Researcher: What surface does the binder cover on this bacterial NADPH-dependent FMN reductase-like domain-containing protein?

Modeller: A partly hydrophobic loop and a nearby strand, flanked by positively charged helix residues. The structures and binding effects we discuss are all computed, not measured.

Researcher: The target sequence is: MKFLLLSGSFRKNSYSLGLLDVVSELLIAHQTARPQLDNLPFYSDDIEINDTAMSALITQIEDADGIIVCTPEYNHSIPAVLKNAIDWASRPAFHSCLKDKPVTFITQAVSPVGGARAQAHLKLVFDACLSKLHNSHEMMIAGINQKFNAEMQLTDDQTRQRLQRHLDGFIQFIEC

The starting 72-residue minibinder is: GKPQPLSRSFYRIILEAARRAVLNNTLSDKDNFQDMLQYLIDHGVPVAAFGLDRFYVPADDKLDVSDEYFAD

The predicted pose of the binder on its target:
Amino acid sequence: MKFLLLSGSFRKNSYSLGLLDVVSELLIAHQTARPQLDNLPFYSDDIEINDTAMSALITQIEDADGIIVCTPEYNHSIPAVLKNAIDWASRPAFHSCLKDKPVTFITQAVSPVGGARAQAHLKLVFDACLSKLHNSHEMMIAGINQKFNAEMQLTDDQTRQRLQRHLDGFIQFIEC
Amino acid sequence: GKPQPLSRSFYRIILEAARRAVLNNTLSDKDNFQDMLQYLIDHGVPVAAFGLDRFYVPADDKLDVSDEYFAD
Repeated sequence: MKFLLLSGSFRKNSYSLGLLDVVSELLIAHQTARPQLDNLPFYSDDIEINDTAMSALITQIEDADGIIVCTPEYNHSIPAVLKNAIDWASRPAFHSCLKDKPVTFITQAVSPVGGARAQAHLKLVFDACLSKLHNSHEMMIAGINQKFNAEMQLTDDQTRQRLQRHLDGFIQFIEC
Repeated sequence: GKPQPLSRSFYRIILEAARRAVLNNTLSDKDNFQDMLQYLIDHGVPVAAFGLDRFYVPADDKLDVSDEYFAD
């Protein structure tokens, strides 16, 4: 299978990128692509799609069998960089490359609720794009800072096992 | 040490996660709640005072959590 891995964060020492490193390792038998979303122009209806990074993103979405979103929660929602990429990819309305695309959501936070509010916003956003949501299998990771070492490697074995189970369930969801 | 307080909005979300783990009985819902619960234990939150240390979570109108355990 081909998986597109979307991060909500591109900052130095991003936990989302660290989790997607583990997702890539667990999906070694598959193809993965990890676009850089922080180089897209801000979405506007009157801007022509001539950006190489945006054209590559749309092609990667079209080619993907499933999309795995991994994001922190900013202000009870998803980060602006992620929302902007989705806004570009959602064109044209009702006939975008996101339509019928299987999607799943992994959220994390330093707080005890693991991005639970971002999960709700992801569901609304991708439902509006007519994607196929892996909806009843949310993965929320609490206290994410305590699950990584200083080298940004995941050290929590239970979280690694949860990631493997989540990915297996998403593969079954795509194959059904 | 002093018990760590919990915000009412966090409590509501964790309580819903607990109810989903019990009612849906899925591995993903259990994993979400267990991870949240372990966070509270590790940070000194008095989980018994919030009714989060049980296998059964009562309805909202039966919860009796003292206001002094909340941060807000």

With that as the baseline, does F to D at position 10 strengthen the binder's predicted hold?

Modeller: F10, in the binder's first helix, rests on target S111, P112 and V113. Yes, modelled binding strengthens, and this design becomes the baseline. D10 keeps P112 and V113 and forms a salt bridge with target R117, which probably outweighs the lost ring. Binder I13 also gains target A116, and binder S28 hydrogen-bonds to the target's E138 backbone, though binder I14 and L40 leave P112.

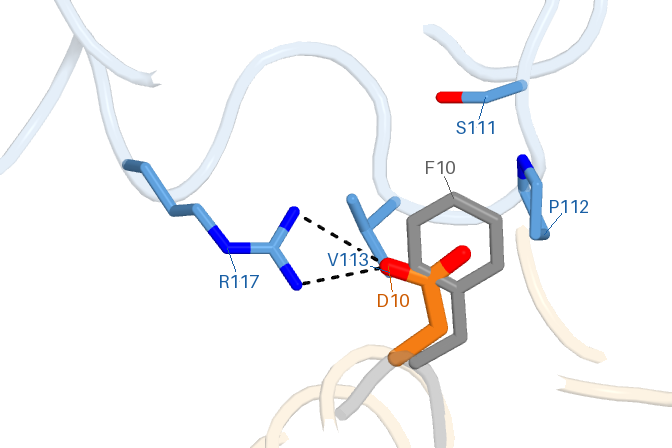
F to D at position 10, old side chain gray and new orange, with target S111, P112, V113 and R117 in blue. Only one of the repeated predictions is pictured each time, with dashes for its possible hydrogen bonds; some don't hold up in repeat predictions, and the text doesn't count them.

Researcher: Can Y to F at position 39 out-bind the baseline?

Modeller: Y39, in the second helix, lies against target S111, P112, A142 and G143. No, the prediction is a tie, so Y39 stays. F39 keeps those partners, suggesting the hydroxyl adds little.

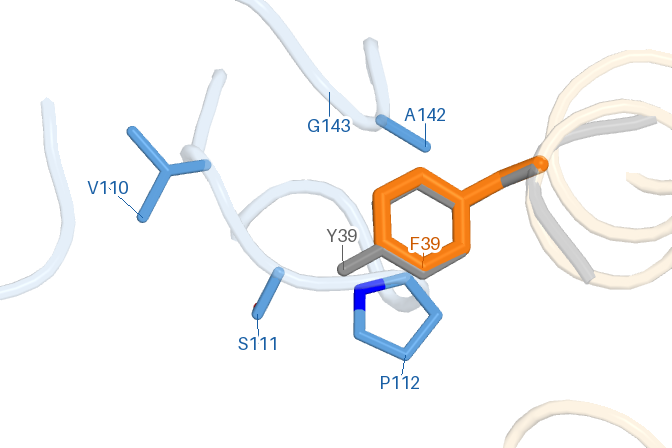
Y to F at position 39, with target S111, P112, A142 and G143.

Researcher: How does V to S at position 57 alter the interaction?

Modeller: V57 is a loop residue without steady target contact. The computed interaction is essentially unaltered, and the baseline stands. Serine finds no partner either.

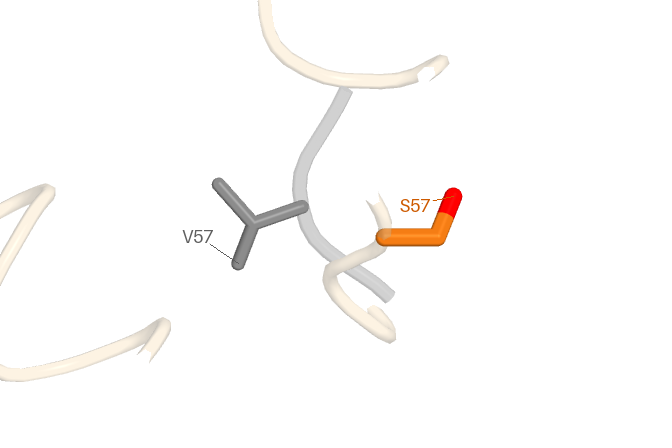
V to S at position 57, the old binder laid onto the new pose, with no target residue close enough to draw.

Researcher: Do A to E at position 48, F to L at 50 and D to F at 60 strengthen binding?

Modeller: A48 and F50 sit in a loop and D60 in the third helix, none steadily touching the target. No, predicted binding stays about the same, so none is kept. The new side chains also lack lasting contacts.

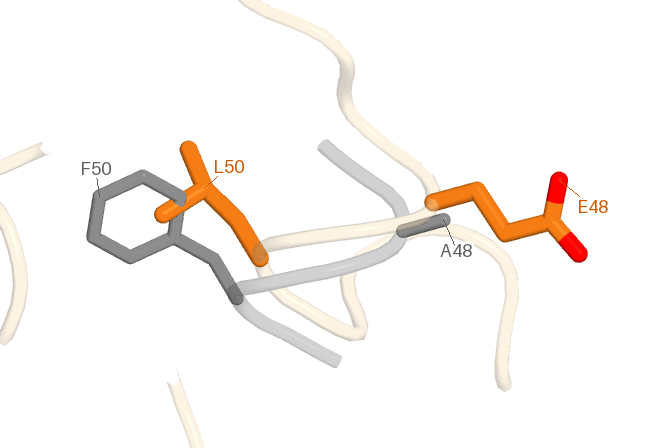
A to E at position 48 and F to L at 50, with no target residue close enough to draw.

Researcher: Does L to E at position 6 tighten the hold?

Modeller: L6, in the opening loop, only grazes target P112. No, modelled binding gets far weaker, and L6 stays. The binder has no reliable placement, which so slight a contact doesn't explain.

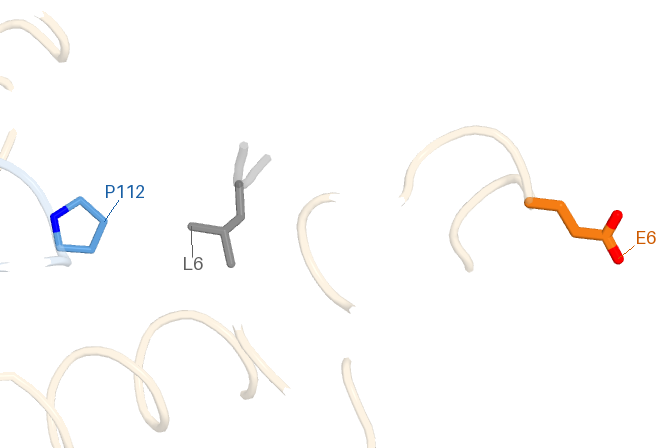
L to E at position 6, laid onto the earlier pose, with target P112.

Researcher: Can N to Q at position 32 beat the baseline?

Modeller: N32, in the second helix, rests on target M140 and hydrogen-bonds to R162 and the E138 and M140 backbones. No, they tie in the prediction, so N32 stays. Q32 keeps M140 and R162, but both it and binder S28 lose their bonds to E138. Gains elsewhere, including binder Y39 bonding to the target's V110 backbone, may compensate.

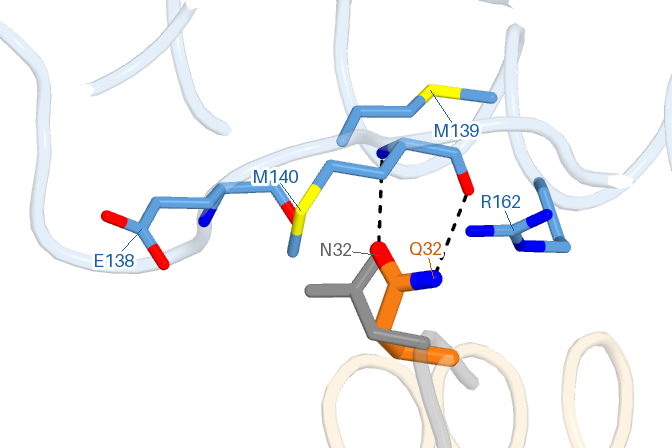
N to Q at position 32, with target E138, M139, M140 and R162.

Researcher: What do L to F at position 6, N to E at 32 and M to F at 36 do together?

Modeller: L6 brushes target P112, N32 bonds to the strand, and M36, in the second helix, nestles against target V113 and M140. The predicted interaction is greatly diminished, and the baseline stands. No dependable pose emerges. Glutamate lacks the amide's hydrogen-bond donor and a ring might crowd position 36, but the effects can't be separated.

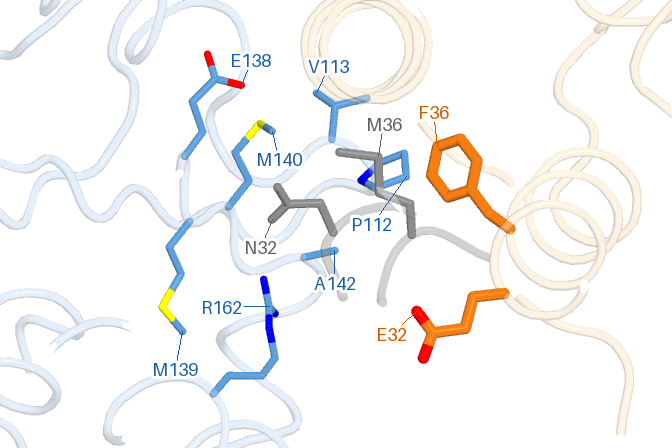
N to E at position 32 and M to F at 36, laid onto the earlier pose, with target V113, E138, M140 and R162.

Researcher: Does D to I at position 10 strengthen binding?

Modeller: D10 touches target P112 and V113 and pairs with R117. No, computed binding is far weaker, so D10 stays. The pose becomes uncertain. Isoleucine cannot form the salt bridge, though neither could the original phenylalanine, so its branched shape may also matter.

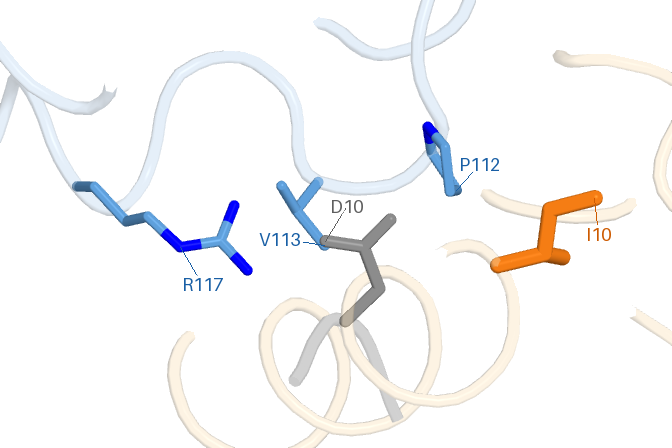
D to I at position 10, laid onto the earlier pose, with target P112, V113 and R117.

Researcher: Does M to L at position 36 improve the grip?

Modeller: M36 spans target V113 and M140. No, predicted binding drops sharply, and M36 stays. There is no trustworthy pose to inspect, but shorter, branched leucine may fit where flexible methionine sits only poorly.

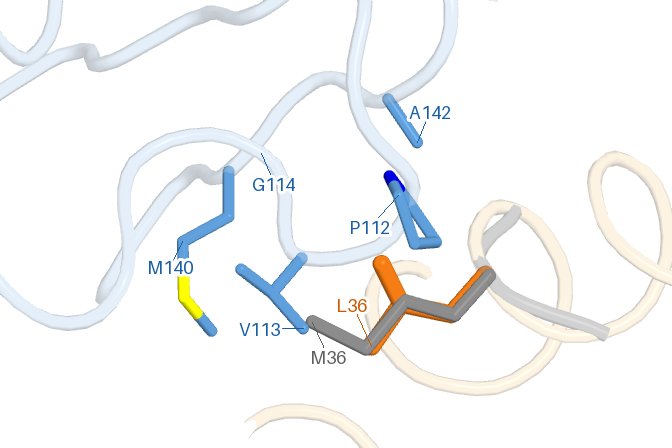
M to L at position 36, with target P112, V113 and M140.

Researcher: Can L to Q at position 27, F to L at 50 and F to P at 55 out-bind the baseline?

Modeller: L27, in the second helix, just skims target R165, while loop residues F50 and F55 have no steady partner. Yes, they are predicted to, and all three enter the baseline. Q27 settles against R165, while L50 and P55 make no lasting contact. A polar amide plausibly suits that charged neighbour, but no single replacement can take the credit.

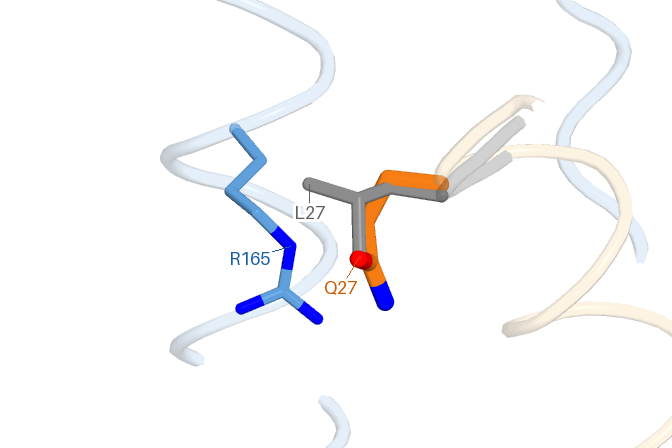
L to Q at position 27, with target R165.

Researcher: How do A to I at position 17, Y to F at 39 and E to A at 68 change the interaction?

Modeller: A17, in the first helix, and loop residue E68 lack steady contacts, while Y39 lies between the target's loop and strand. The modelled interaction is diminished, so none is kept. I17 reaches target M140, F39 loses A142, and A68 stays free. Binder M36 shifts from target V113 to P112, and binder Q27 and S28 lose their R165 contact and E138 bond. Added bulk at 17 may unsettle the packing, though it isn't tested alone.

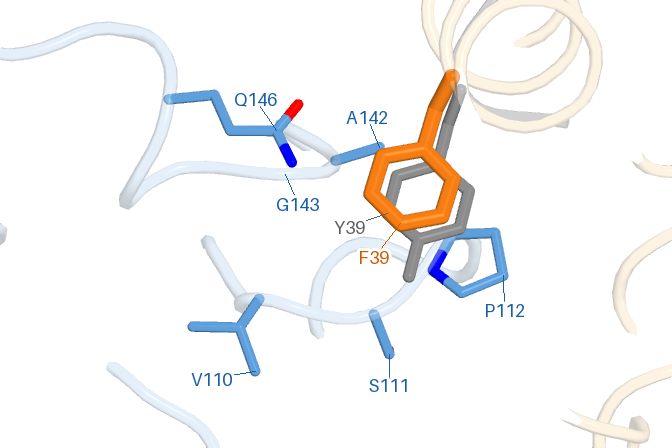
Y to F at position 39, with target S111, P112, A142 and G143.

Researcher: Do N to E at position 32, M to L at 36 and H to Q at 43 strengthen binding?

Modeller: N32 and M36 both meet target M140, and H43, further along their helix, hydrogen-bonds to target Q146. No, expected binding is much weaker, and the baseline stands. No pose is reliable. L36 alone did similar damage earlier, so this says little about the other two.

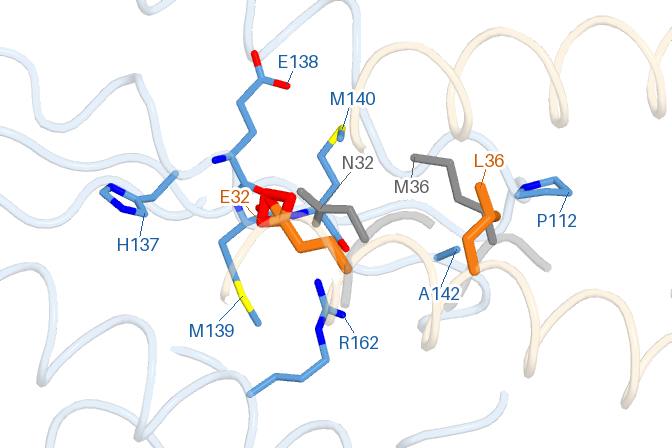
N to E at position 32 and M to L at 36, with target E138, M140 and R162.

Researcher: Does Y to F at position 39, alone on the current baseline, strengthen the hold?

Modeller: Y39 still covers target S111, P112, A142 and G143. No, predicted binding stays roughly where it was, and Y39 remains. F39 preserves those contacts, again suggesting the ring does the work.

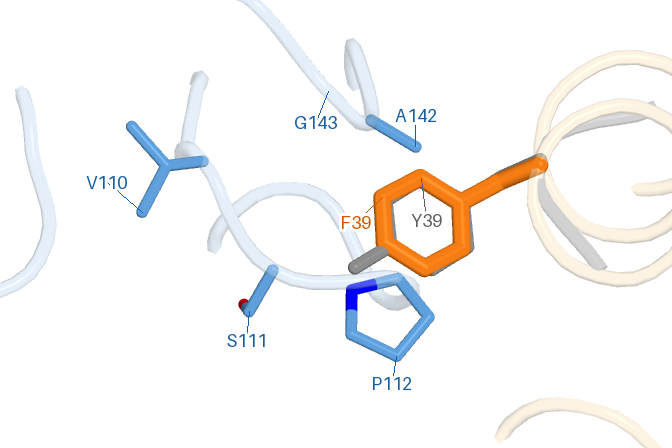
Y to F at position 39, with target S111, P112, A142 and G143.

Researcher: Can I to V at position 13, D to E at 31 and H to W at 43 outdo the baseline?

Modeller: I13, in the first helix, touches target V113, A116 and R117. In the second, D31 meets target R162 and pairs with R165, and H43 bonds to target Q146. No, the design falls short in the prediction and is dropped. E31 keeps its contacts, but V13 reaches only V113, and W43 leans on Q146 without a hydrogen bond. Either loss could contribute, as could binder Q27 leaving R165.

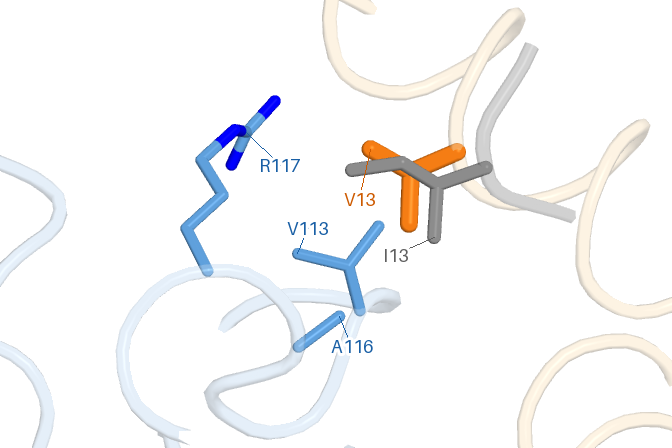
I to V at position 13, with target V113, A116 and R117.

Researcher: How does M to L at position 36 affect the current baseline?

Modeller: M36 still bridges target V113 and M140. The computed interaction is greatly diminished, so M36 stays. L36 touches V113 but misses M140, supporting the idea that methionine's reach matters.

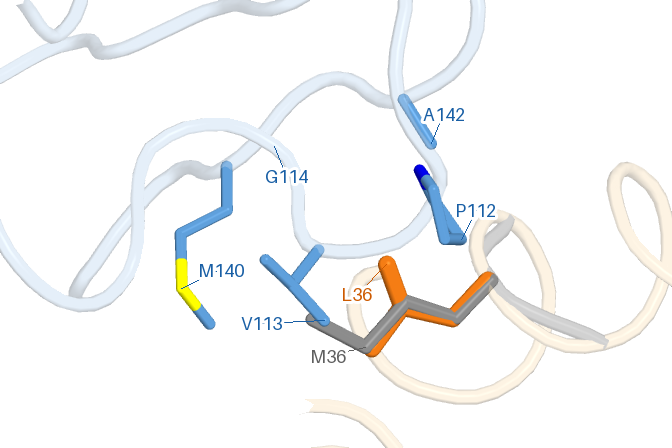
M to L at position 36, with target P112, V113 and M140.

Researcher: Do Q to I at position 27, Y to F at 39 and R to G at 54 strengthen binding?

Modeller: Q27 rests on target R165, Y39 covers the target's loop and strand, and loop residue R54 has no steady partner. No, modelled binding weakens, and the baseline stands. I27 and F39 keep those contacts and G54 makes none, but binder S28 loses its bond to target E138, and binder D29 nears that like charge. Since F39 alone ties, suspicion falls on 27 or 54.

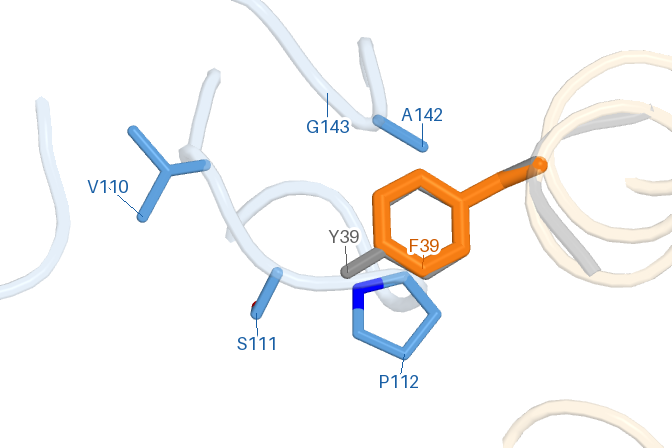
Y to F at position 39, with target S111, P112, A142 and G143.

Researcher: Does D to G at position 10 firm up the hold?

Modeller: D10 lies on target P112 and V113 and pairs with R117. No, predicted binding gets weaker, so D10 stays. G10 hardly reaches V113 and R117, and binder S28 loses its bond to target E138. Losing the salt bridge is a likely cause, and glycine may also loosen the helix.

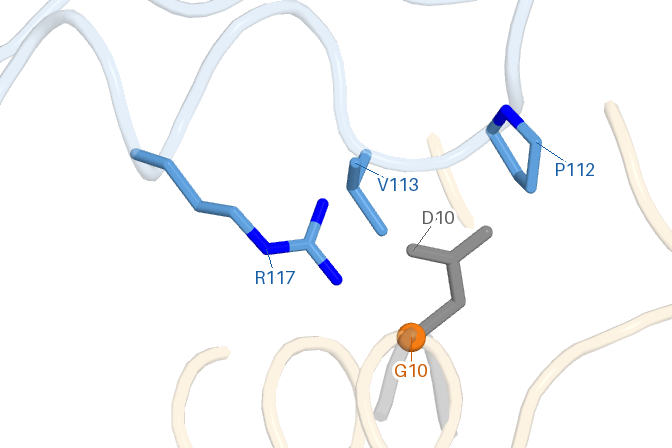
D to G at position 10, with target P112, V113 and R117.

Researcher: Which design comes out best overall?

Modeller: The one with D10, Q27, L50 and P55, predicted to bind far better than the start, with a confidently modelled interface: GKPQPLSRSDYRIILEAARRAVLNNTQSDKDNFQDMLQYLIDHGVPVAALGLDRPYVPADDKLDVSDEYFAD

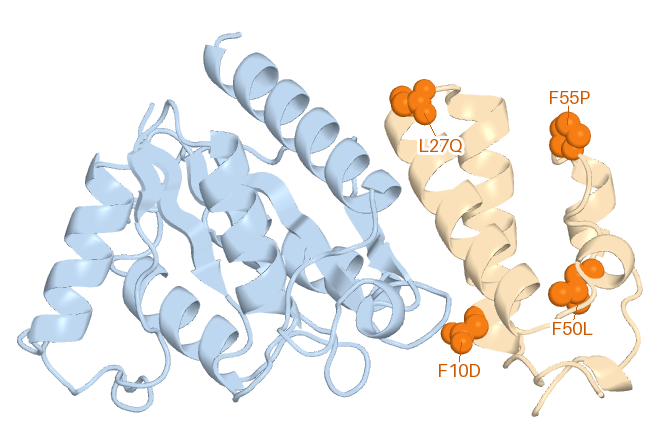
The final complex, target pale blue and binder pale orange, with side chains that differ from the start as orange spheres.

Researcher: What does this target want from a binder?

Modeller: The predictions favor a snug hydrophobic centre ringed by acidic and polar groups. That means methionine at binder position 36 spanning target V113 and M140, an aromatic ring at 39 over P112, and probably isoleucine at 13. Aspartate at 10 pairs with target R117, while binder D31 and D35 meet target R165, K147 and R162, and binder R20 meets target E138. An amide at 32, asparagine or glutamine, bonds to the strand. Binder Q27 and H43 suit the rim, though neither is tested alone. The predictions argue against leucine at 36, glutamate at 6, and phenylalanine, isoleucine or glycine at 10.